Client: My target is a YdhG-like domain-containing protein from Chloroflexota: MNIDKFLENFSPKIQSLSNEVRRLILTTLPKAVEEIDISSNLIGYGITPGLKGTVFTLMPTKNHVTIGFYKGTELEDPHKLLTGTGKVHRHVKVKNIEQLSSFALINLVEEAVGAIKLRVECSMEK

My starting antibody Fv is: VH: EVQLVQSGAEVKKPGESLKISCKGSGYDLYFKFIGWVRQMPGKGLEWMGVIYLRNSDTRYSPSFQGQVTISADKSISTAYLQWSSLKASDTAMYYCARAARDDPSSSFVLVMDVWGKGTTVTVSS VL: QSVLTQPPSASGTPGQRVTISCSGSSSNIGSNSVYWYQQLPGTAPKLFIYRNDMASSGVPDRFSGSKSGTSASLAISGLRSEDEADYYCAAWDDSSGSQVFGTGTKVTVL

How does it sit?

Consultant: Every structure and binding outcome here is computed, not measured. H: and L: mark the binder's heavy and light chains, target residues have no prefix, and numbering is sequential along each chain.

In CDR-H1, H:Phe31 nestles among helical residues Glu20, Arg23, Leu24, Ile97 and Leu100. Salt bridges join H:Asp28 to Arg23, H:Arg54 to Glu20 and H:Arg98 to Glu110. In CDR-H3, H:Arg101 makes backbone-to-backbone hydrogen bonds with Ser101 and Phe103. H:Ala100, H:Val111 and H:Asp113 surround Phe103, along with framework residue L:Tyr50, which also hydrogen-bonds to His79.

Client: Would H:Lys32Leu, H:Pro104Val and L:Met54Trp likely compromise the binder's hold?

Consultant: Unlikely; the predicted hold tightens, and this becomes the parent sequence. H:Leu32 keeps lysine's contact with Ile106 and adds Ser101. In CDR-L2, L:Trp54 reaches Pro78 and His79, where methionine had no lasting contact. H:Val104 keeps Gln99 but loses Ser102, while H:Tyr27 loses a hydrogen bond to Glu110 and H:Tyr52 eases off Ser101. Added nonpolar packing may explain the gain, though no swap is isolated.

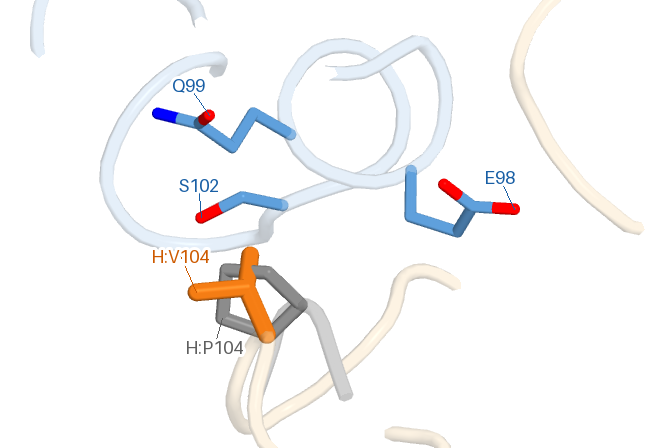
H:Pro104Val near Glu98, Gln99 and Ser102, with the old side chain gray, the new one orange and target residues blue. Throughout, dashed lines are the polar contacts of just the one model drawn; the text goes by what most predictions agree on, which may be fewer bonds.

Client: Could H:Arg54Tyr with H:Asp113Leu weaken the interaction?

Consultant: Yes, it is predicted to weaken greatly, and no reliable pose emerges. Tyrosine cannot replace the CDR-H2 arginine's salt bridge to Glu20, and leucine removes a charge beside Phe103. Either could be responsible.

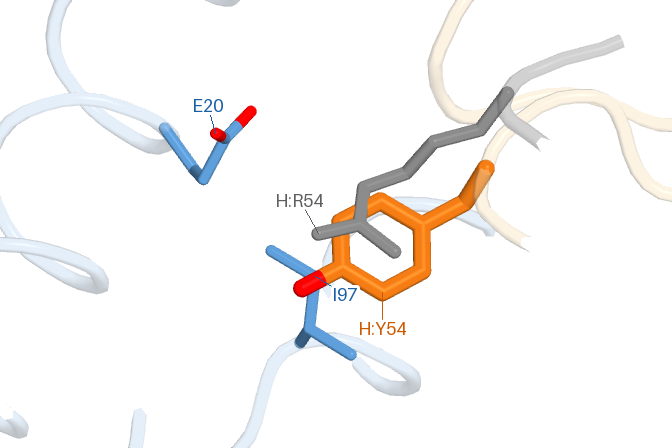
H:Arg54Tyr with target Glu20 and Ile97.

Client: Rate H:Asp28Glu, H:Tyr30Gln and L:Tyr50Ser together as positive, negative or null for affinity.

Consultant: Negative, by prediction. H:Glu28 touches Arg23 and Leu24 and hydrogen-bonds to Thr27, but the salt bridge is gone. H:Gln30 only grazes Arg23, where tyrosine packed, and L:Ser50 keeps Phe103 but loses His79. New H:Tyr27 contacts with Leu24, Leu100 and Val109 apparently do not compensate.

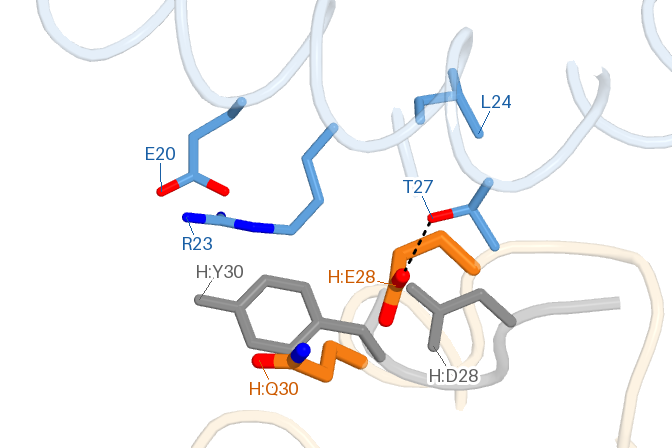
H:Asp28Glu and H:Tyr30Gln with target Glu20, Arg23, Leu24 and Thr27.

Client: Where does the variant with H:Asp28His, H:Tyr30Gln and L:Tyr50Met stand relative to the parent sequence?

Consultant: Behind it in modelled binding. H:His28 trades the Arg23 salt bridge for a hydrogen bond to Thr28 and packing that includes Leu24, Ile106, Val109 and Glu110. H:Gln30 still meets Arg23, and L:Met50 keeps tyrosine's packing without its His79 hydrogen bond. Broader contact seems a poor substitute for those polar pairings.

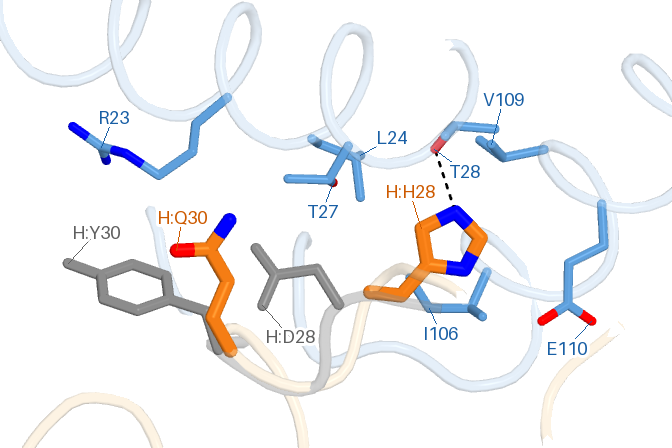
H:Asp28His and H:Tyr30Gln with target residues including Arg23, Leu24, Thr28 and Glu110.

Client: Is combining H:Ala100Gly, H:Leu110Asn and L:Trp54Tyr expected to enhance or reduce affinity?

Consultant: It is expected to reduce it. Without alanine's methyl, H:Gly100 only brushes Phe103, and the smaller L:Tyr54 loses His79 and most contact with Pro78. H:Leu32 and H:Arg98 move onto Phe103 as L:Tyr50 leaves it, and the Glu110 salt bridge breaks. Neither H:Leu110 nor its replacement steadily touches the target, so any effect there is probably indirect.

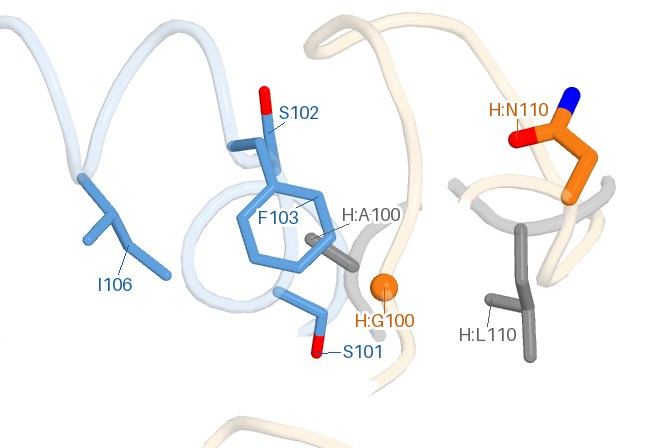
H:Ala100Gly and H:Leu110Asn with target Ser101, Ser102, Phe103 and Ile106.

Client: If a variant with H:Phe31Ser, H:Arg101Gln and H:Asp113Leu were made, would it lose grip?

Consultant: Yes, its predicted grip loosens sharply, leaving no trustworthy pose. Serine is too small to fill phenylalanine's place among Leu24, Ile97 and Leu100. That is a plausible cause, but the side chains that lay against Glu98 and Phe103 change too.

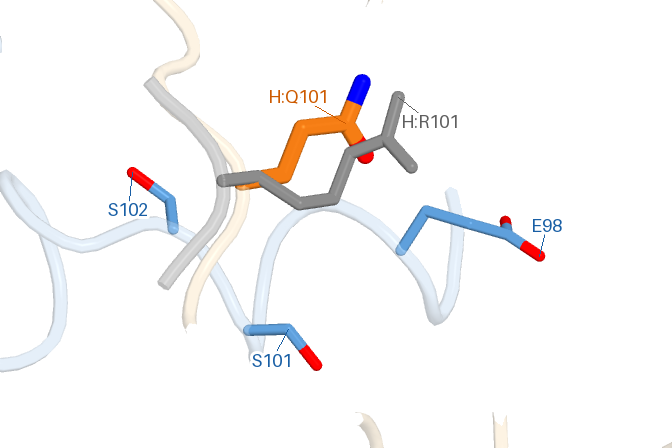
H:Arg101Gln with target Glu98, Ser101 and Ser102.

Client: Would H:Arg101Pro with L:Ser31Leu likely compromise the hold?

Consultant: Yes, severely, in the prediction. The binder adopts a different pose, with H:Pro101 against Ile47 and Val120. Proline lacks an amide hydrogen and constrains the loop, so it probably disrupts the backbone pairing with Ser101 and Phe103. The CDR-L1 position makes no stable contact before or after.

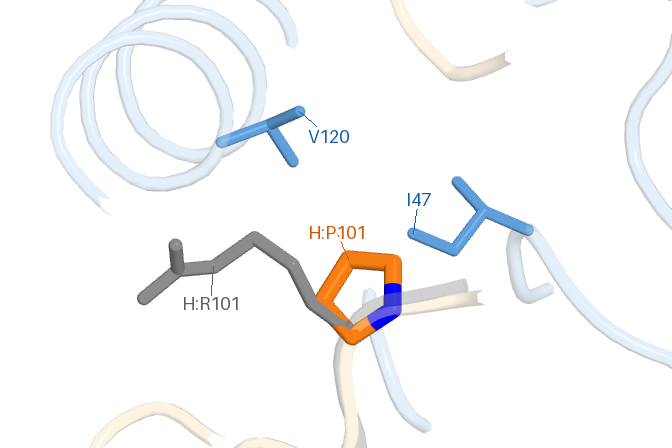
H:Arg101Pro with target Ile47 and Val120, the parent binder overlaid on the variant's pose.

Client: Could H:Tyr30Leu with H:Arg54Asn weaken the interaction?

Consultant: Yes, the computed interaction is much weaker. H:Leu30 still rests on Arg23, but H:Asn54 loses both the Glu20 salt bridge and Ile97, and L:Trp54 slips off His79. Asparagine has neither arginine's reach nor its charge, making it the likelier cause.

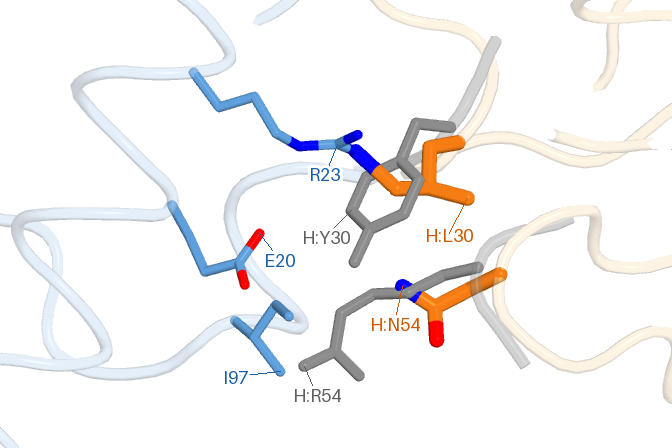
H:Tyr30Leu and H:Arg54Asn with target Glu20, Arg23 and Ile97.

Client: How would you rate H:Asp28Tyr with H:Phe31Gln for affinity?

Consultant: Strongly negative, by prediction, with no dependable pose to inspect. Tyrosine removes the charge that paired with Arg23, and glutamine offers a polar amide to a largely nonpolar pocket. Both may contribute.

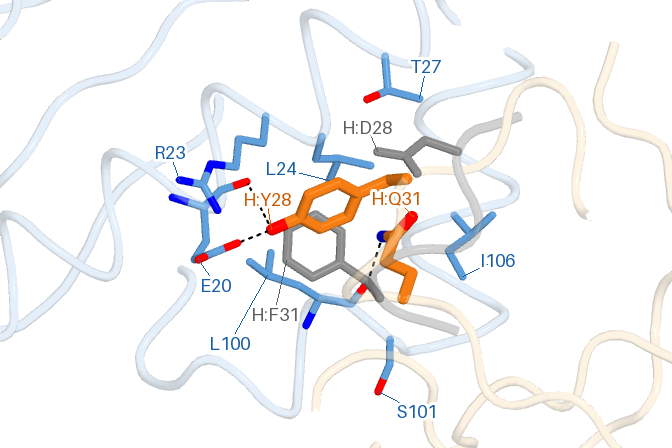
H:Phe31Gln and H:Asp28Tyr with target residues including Arg23, Leu24, Thr27 and Leu100.

Client: Where does H:Tyr30Ser with H:Arg54Leu stand against the parent sequence?

Consultant: Far behind in predicted binding, and its placement is uncertain. Serine lacks the ring that lay on Arg23, and leucine, though it might suit Ile97, cannot pair with Glu20.

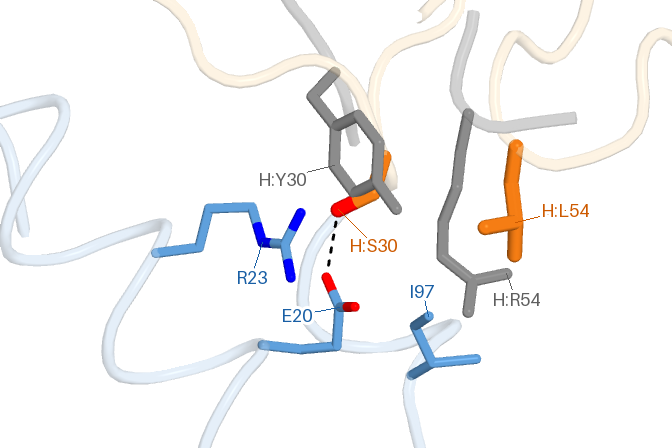
H:Tyr30Ser and H:Arg54Leu with target Glu20, Arg23 and Ile97.

Client: Should H:Tyr27Pro, H:Phe31Tyr and H:Val111Ala together enhance or reduce affinity?

Consultant: A large reduction is expected. H:Tyr31 retains phenylalanine's contacts and adds hydrogen bonding to Glu20. However, H:Pro27 gives up most of tyrosine's packing on Ile106 and Glu110, and H:Ala111 scarcely reaches Phe103. Those losses, a constrained loop or the cost of burying a hydroxyl could outweigh the new bonding.

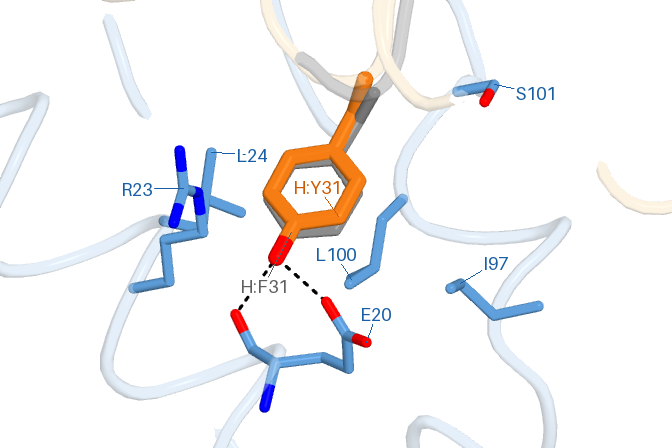
H:Phe31Tyr with target Glu20, Arg23, Leu24, Ile97, Leu100 and Ser101.

Client: Would a variant with H:Tyr30Phe, H:Arg101Thr and L:Tyr50Val lose grip?

Consultant: Yes, its modelled grip loosens. H:Phe30 keeps Arg23, and H:Thr101 preserves the backbone pairing but no longer reaches Glu98. L:Val50 stays on Phe103, joined by L:Leu47, yet loses His79. The shorter side chains appear to sacrifice useful outlying contacts.

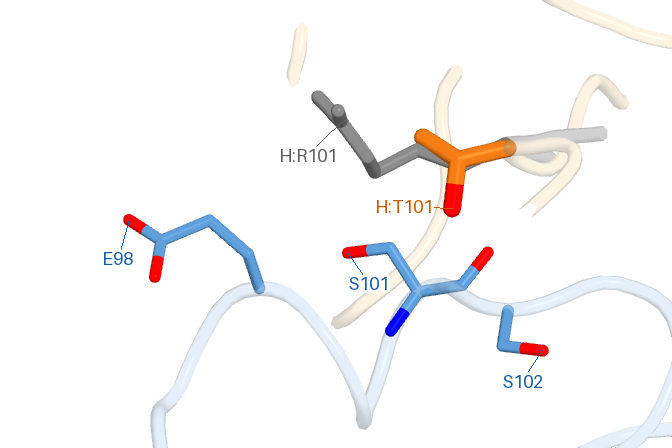
H:Arg101Thr with target Glu98, Ser101 and Ser102.

Client: Would H:Tyr52Met with L:Tyr50Phe likely compromise the hold?

Consultant: Yes, a weaker hold is predicted. L:Phe50 still lies against His79 and Phe103 but lacks the hydroxyl for the His79 hydrogen bond. H:Tyr52 only skimmed Ile97 and Ser101, and methionine skims Ser101 alone. Elsewhere, H:Arg54 loses its salt bridge and L:Trp54 loses His79, so some of the cost may be indirect.

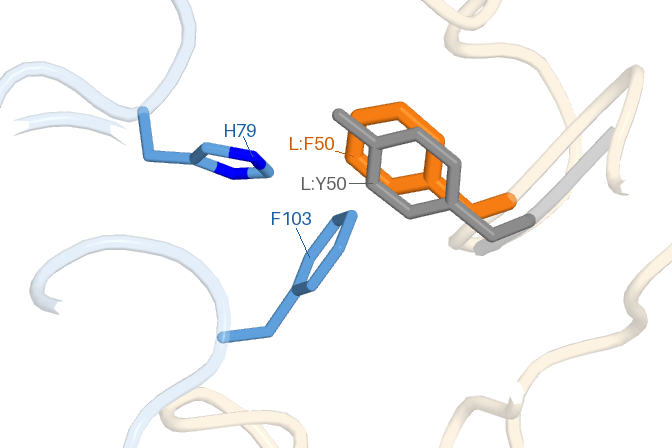
L:Tyr50Phe with target His79 and Phe103.

Client: Could H:Asp28Arg with H:Arg54Asn weaken the interaction?

Consultant: Yes, it is expected to weaken greatly. H:Arg28 keeps Thr27 but cannot pair with the likewise positive Arg23, while H:Asn54 lets go of Glu20 and Ile97. Losing both salt bridges to this helix probably explains the drop.

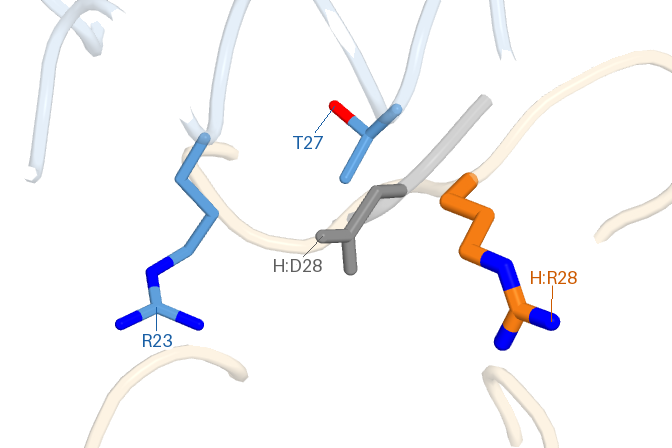
H:Asp28Arg with target Arg23 and Thr27.

Client: Rate H:Phe31Ile with L:Tyr50Asn as positive, negative or null.

Consultant: Strongly negative for computed affinity, with no convincing pose. Isoleucine is nonpolar, but its branched shape may not fill the pocket as a flat ring does. Asparagine also removes the ring between His79 and Phe103, so the effects cannot be separated.

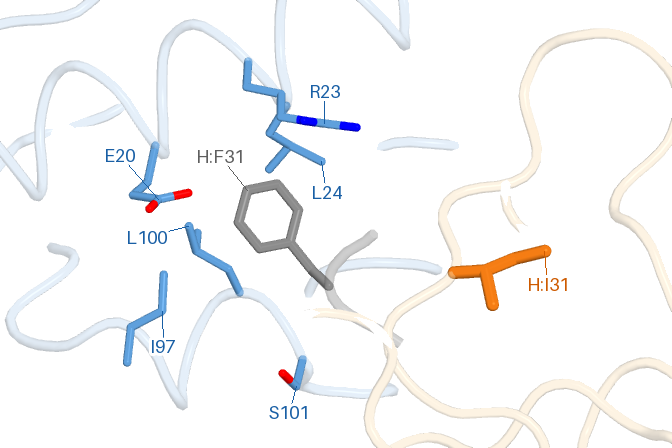
H:Phe31Ile overlaid on the parent's pose, with target residues including Leu24, Ile97 and Leu100.

Client: Where do H:Tyr30Trp, H:Leu32Arg and H:Asp113Ile leave the binder relative to the parent sequence?

Consultant: Far behind in predicted binding. Without a settled pose, contacts cannot show why. Tryptophan might crowd Arg23, arginine brings charge to nonpolar Ile106, and replacing the aspartate beside Phe103 could disturb the base of CDR-H3.

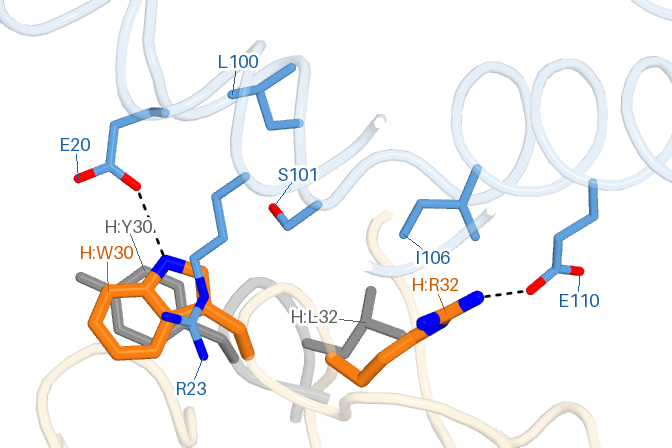
H:Leu32Arg and H:Tyr30Trp with target residues including Arg23, Ser101 and Ile106.

Client: Is H:Asn55Asp with H:Ala100Gly expected to enhance or reduce affinity?

Consultant: It is expected to enhance it, and both swaps join the parent sequence. H:Gly100 touches Phe103 only lightly, perhaps making room for H:Leu32 and H:Arg98, which now pack there. H:Tyr30 gains a hydrogen bond to Glu20. In exchange, H:Arg98 loses its Glu110 salt bridge, H:Leu32 leaves Ser101 and L:Tyr50 leaves Phe103.

Neither H:Asn55 nor H:Asp55 steadily contacts the target. The same glycine and similar repacking appear in an earlier variant that falls behind, so the accompanying swaps matter and glycine alone cannot take the credit.

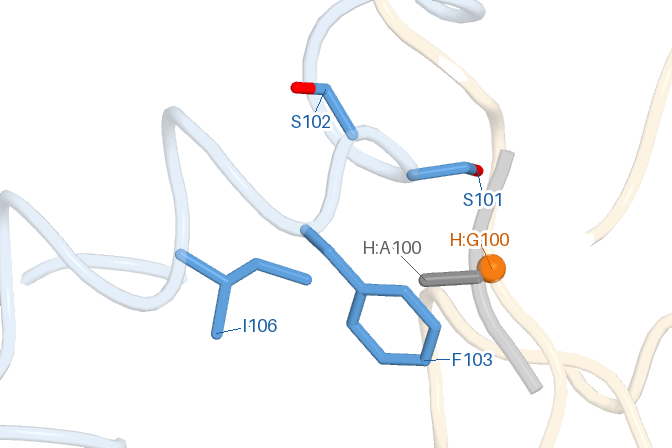
H:Ala100Gly with target Ser101, Ser102, Phe103 and Ile106.

Client: Which design is best overall?

Consultant: The one carrying H:Lys32Leu, H:Asn55Asp, H:Ala100Gly, H:Pro104Val and L:Met54Trp. It has a confidently modelled interface and is predicted to bind far better than the start.

Its sequence is: VH: EVQLVQSGAEVKKPGESLKISCKGSGYDLYFLFIGWVRQMPGKGLEWMGVIYLRDSDTRYSPSFQGQVTISADKSISTAYLQWSSLKASDTAMYYCARAGRDDVSSSFVLVMDVWGKGTTVTVSS VL: QSVLTQPPSASGTPGQRVTISCSGSSSNIGSNSVYWYQQLPGTAPKLFIYRNDWASSGVPDRFSGSKSGTSASLAISGLRSEDEADYYCAAWDDSSGSQVFGTGTKVTVL

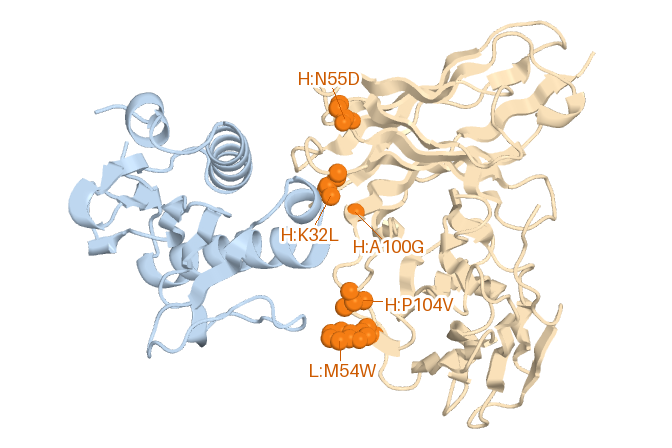
The whole final complex, with the target pale blue, the binder pale orange and side chains that differ from the start as orange spheres.

Client: What does this target want from a binder?

Consultant: The swaps come in groups, so preferences at single positions are inferences. The predictions favor H:Phe31 in the pocket formed by Leu24, Ile97 and Leu100, flanked by complementary charges: acidic H:Asp28 for Arg23 and long, basic H:Arg54 for Glu20. H:Tyr30 touches both of those charged target residues.

They also favor a backbone at H:Arg101 that can pair with Ser101 and Phe103, with a side chain long enough to reach Glu98. Around Phe103, the best design sets nonpolar H:Leu32 and H:Val111 alongside H:Arg98, H:Asp113 and tiny H:Gly100. At Pro78 and His79, it uses aromatic L:Trp54 and L:Tyr50, with L:Arg51 now supplying the His79 hydrogen bond.

The predictions argue against removing the Arg23 or Glu20 salt bridge, replacing H:Phe31 or L:Tyr50, swapping H:Arg101 for proline, or making H:Asp113 nonpolar. Contacts gained elsewhere do not offset those changes in any of these variants.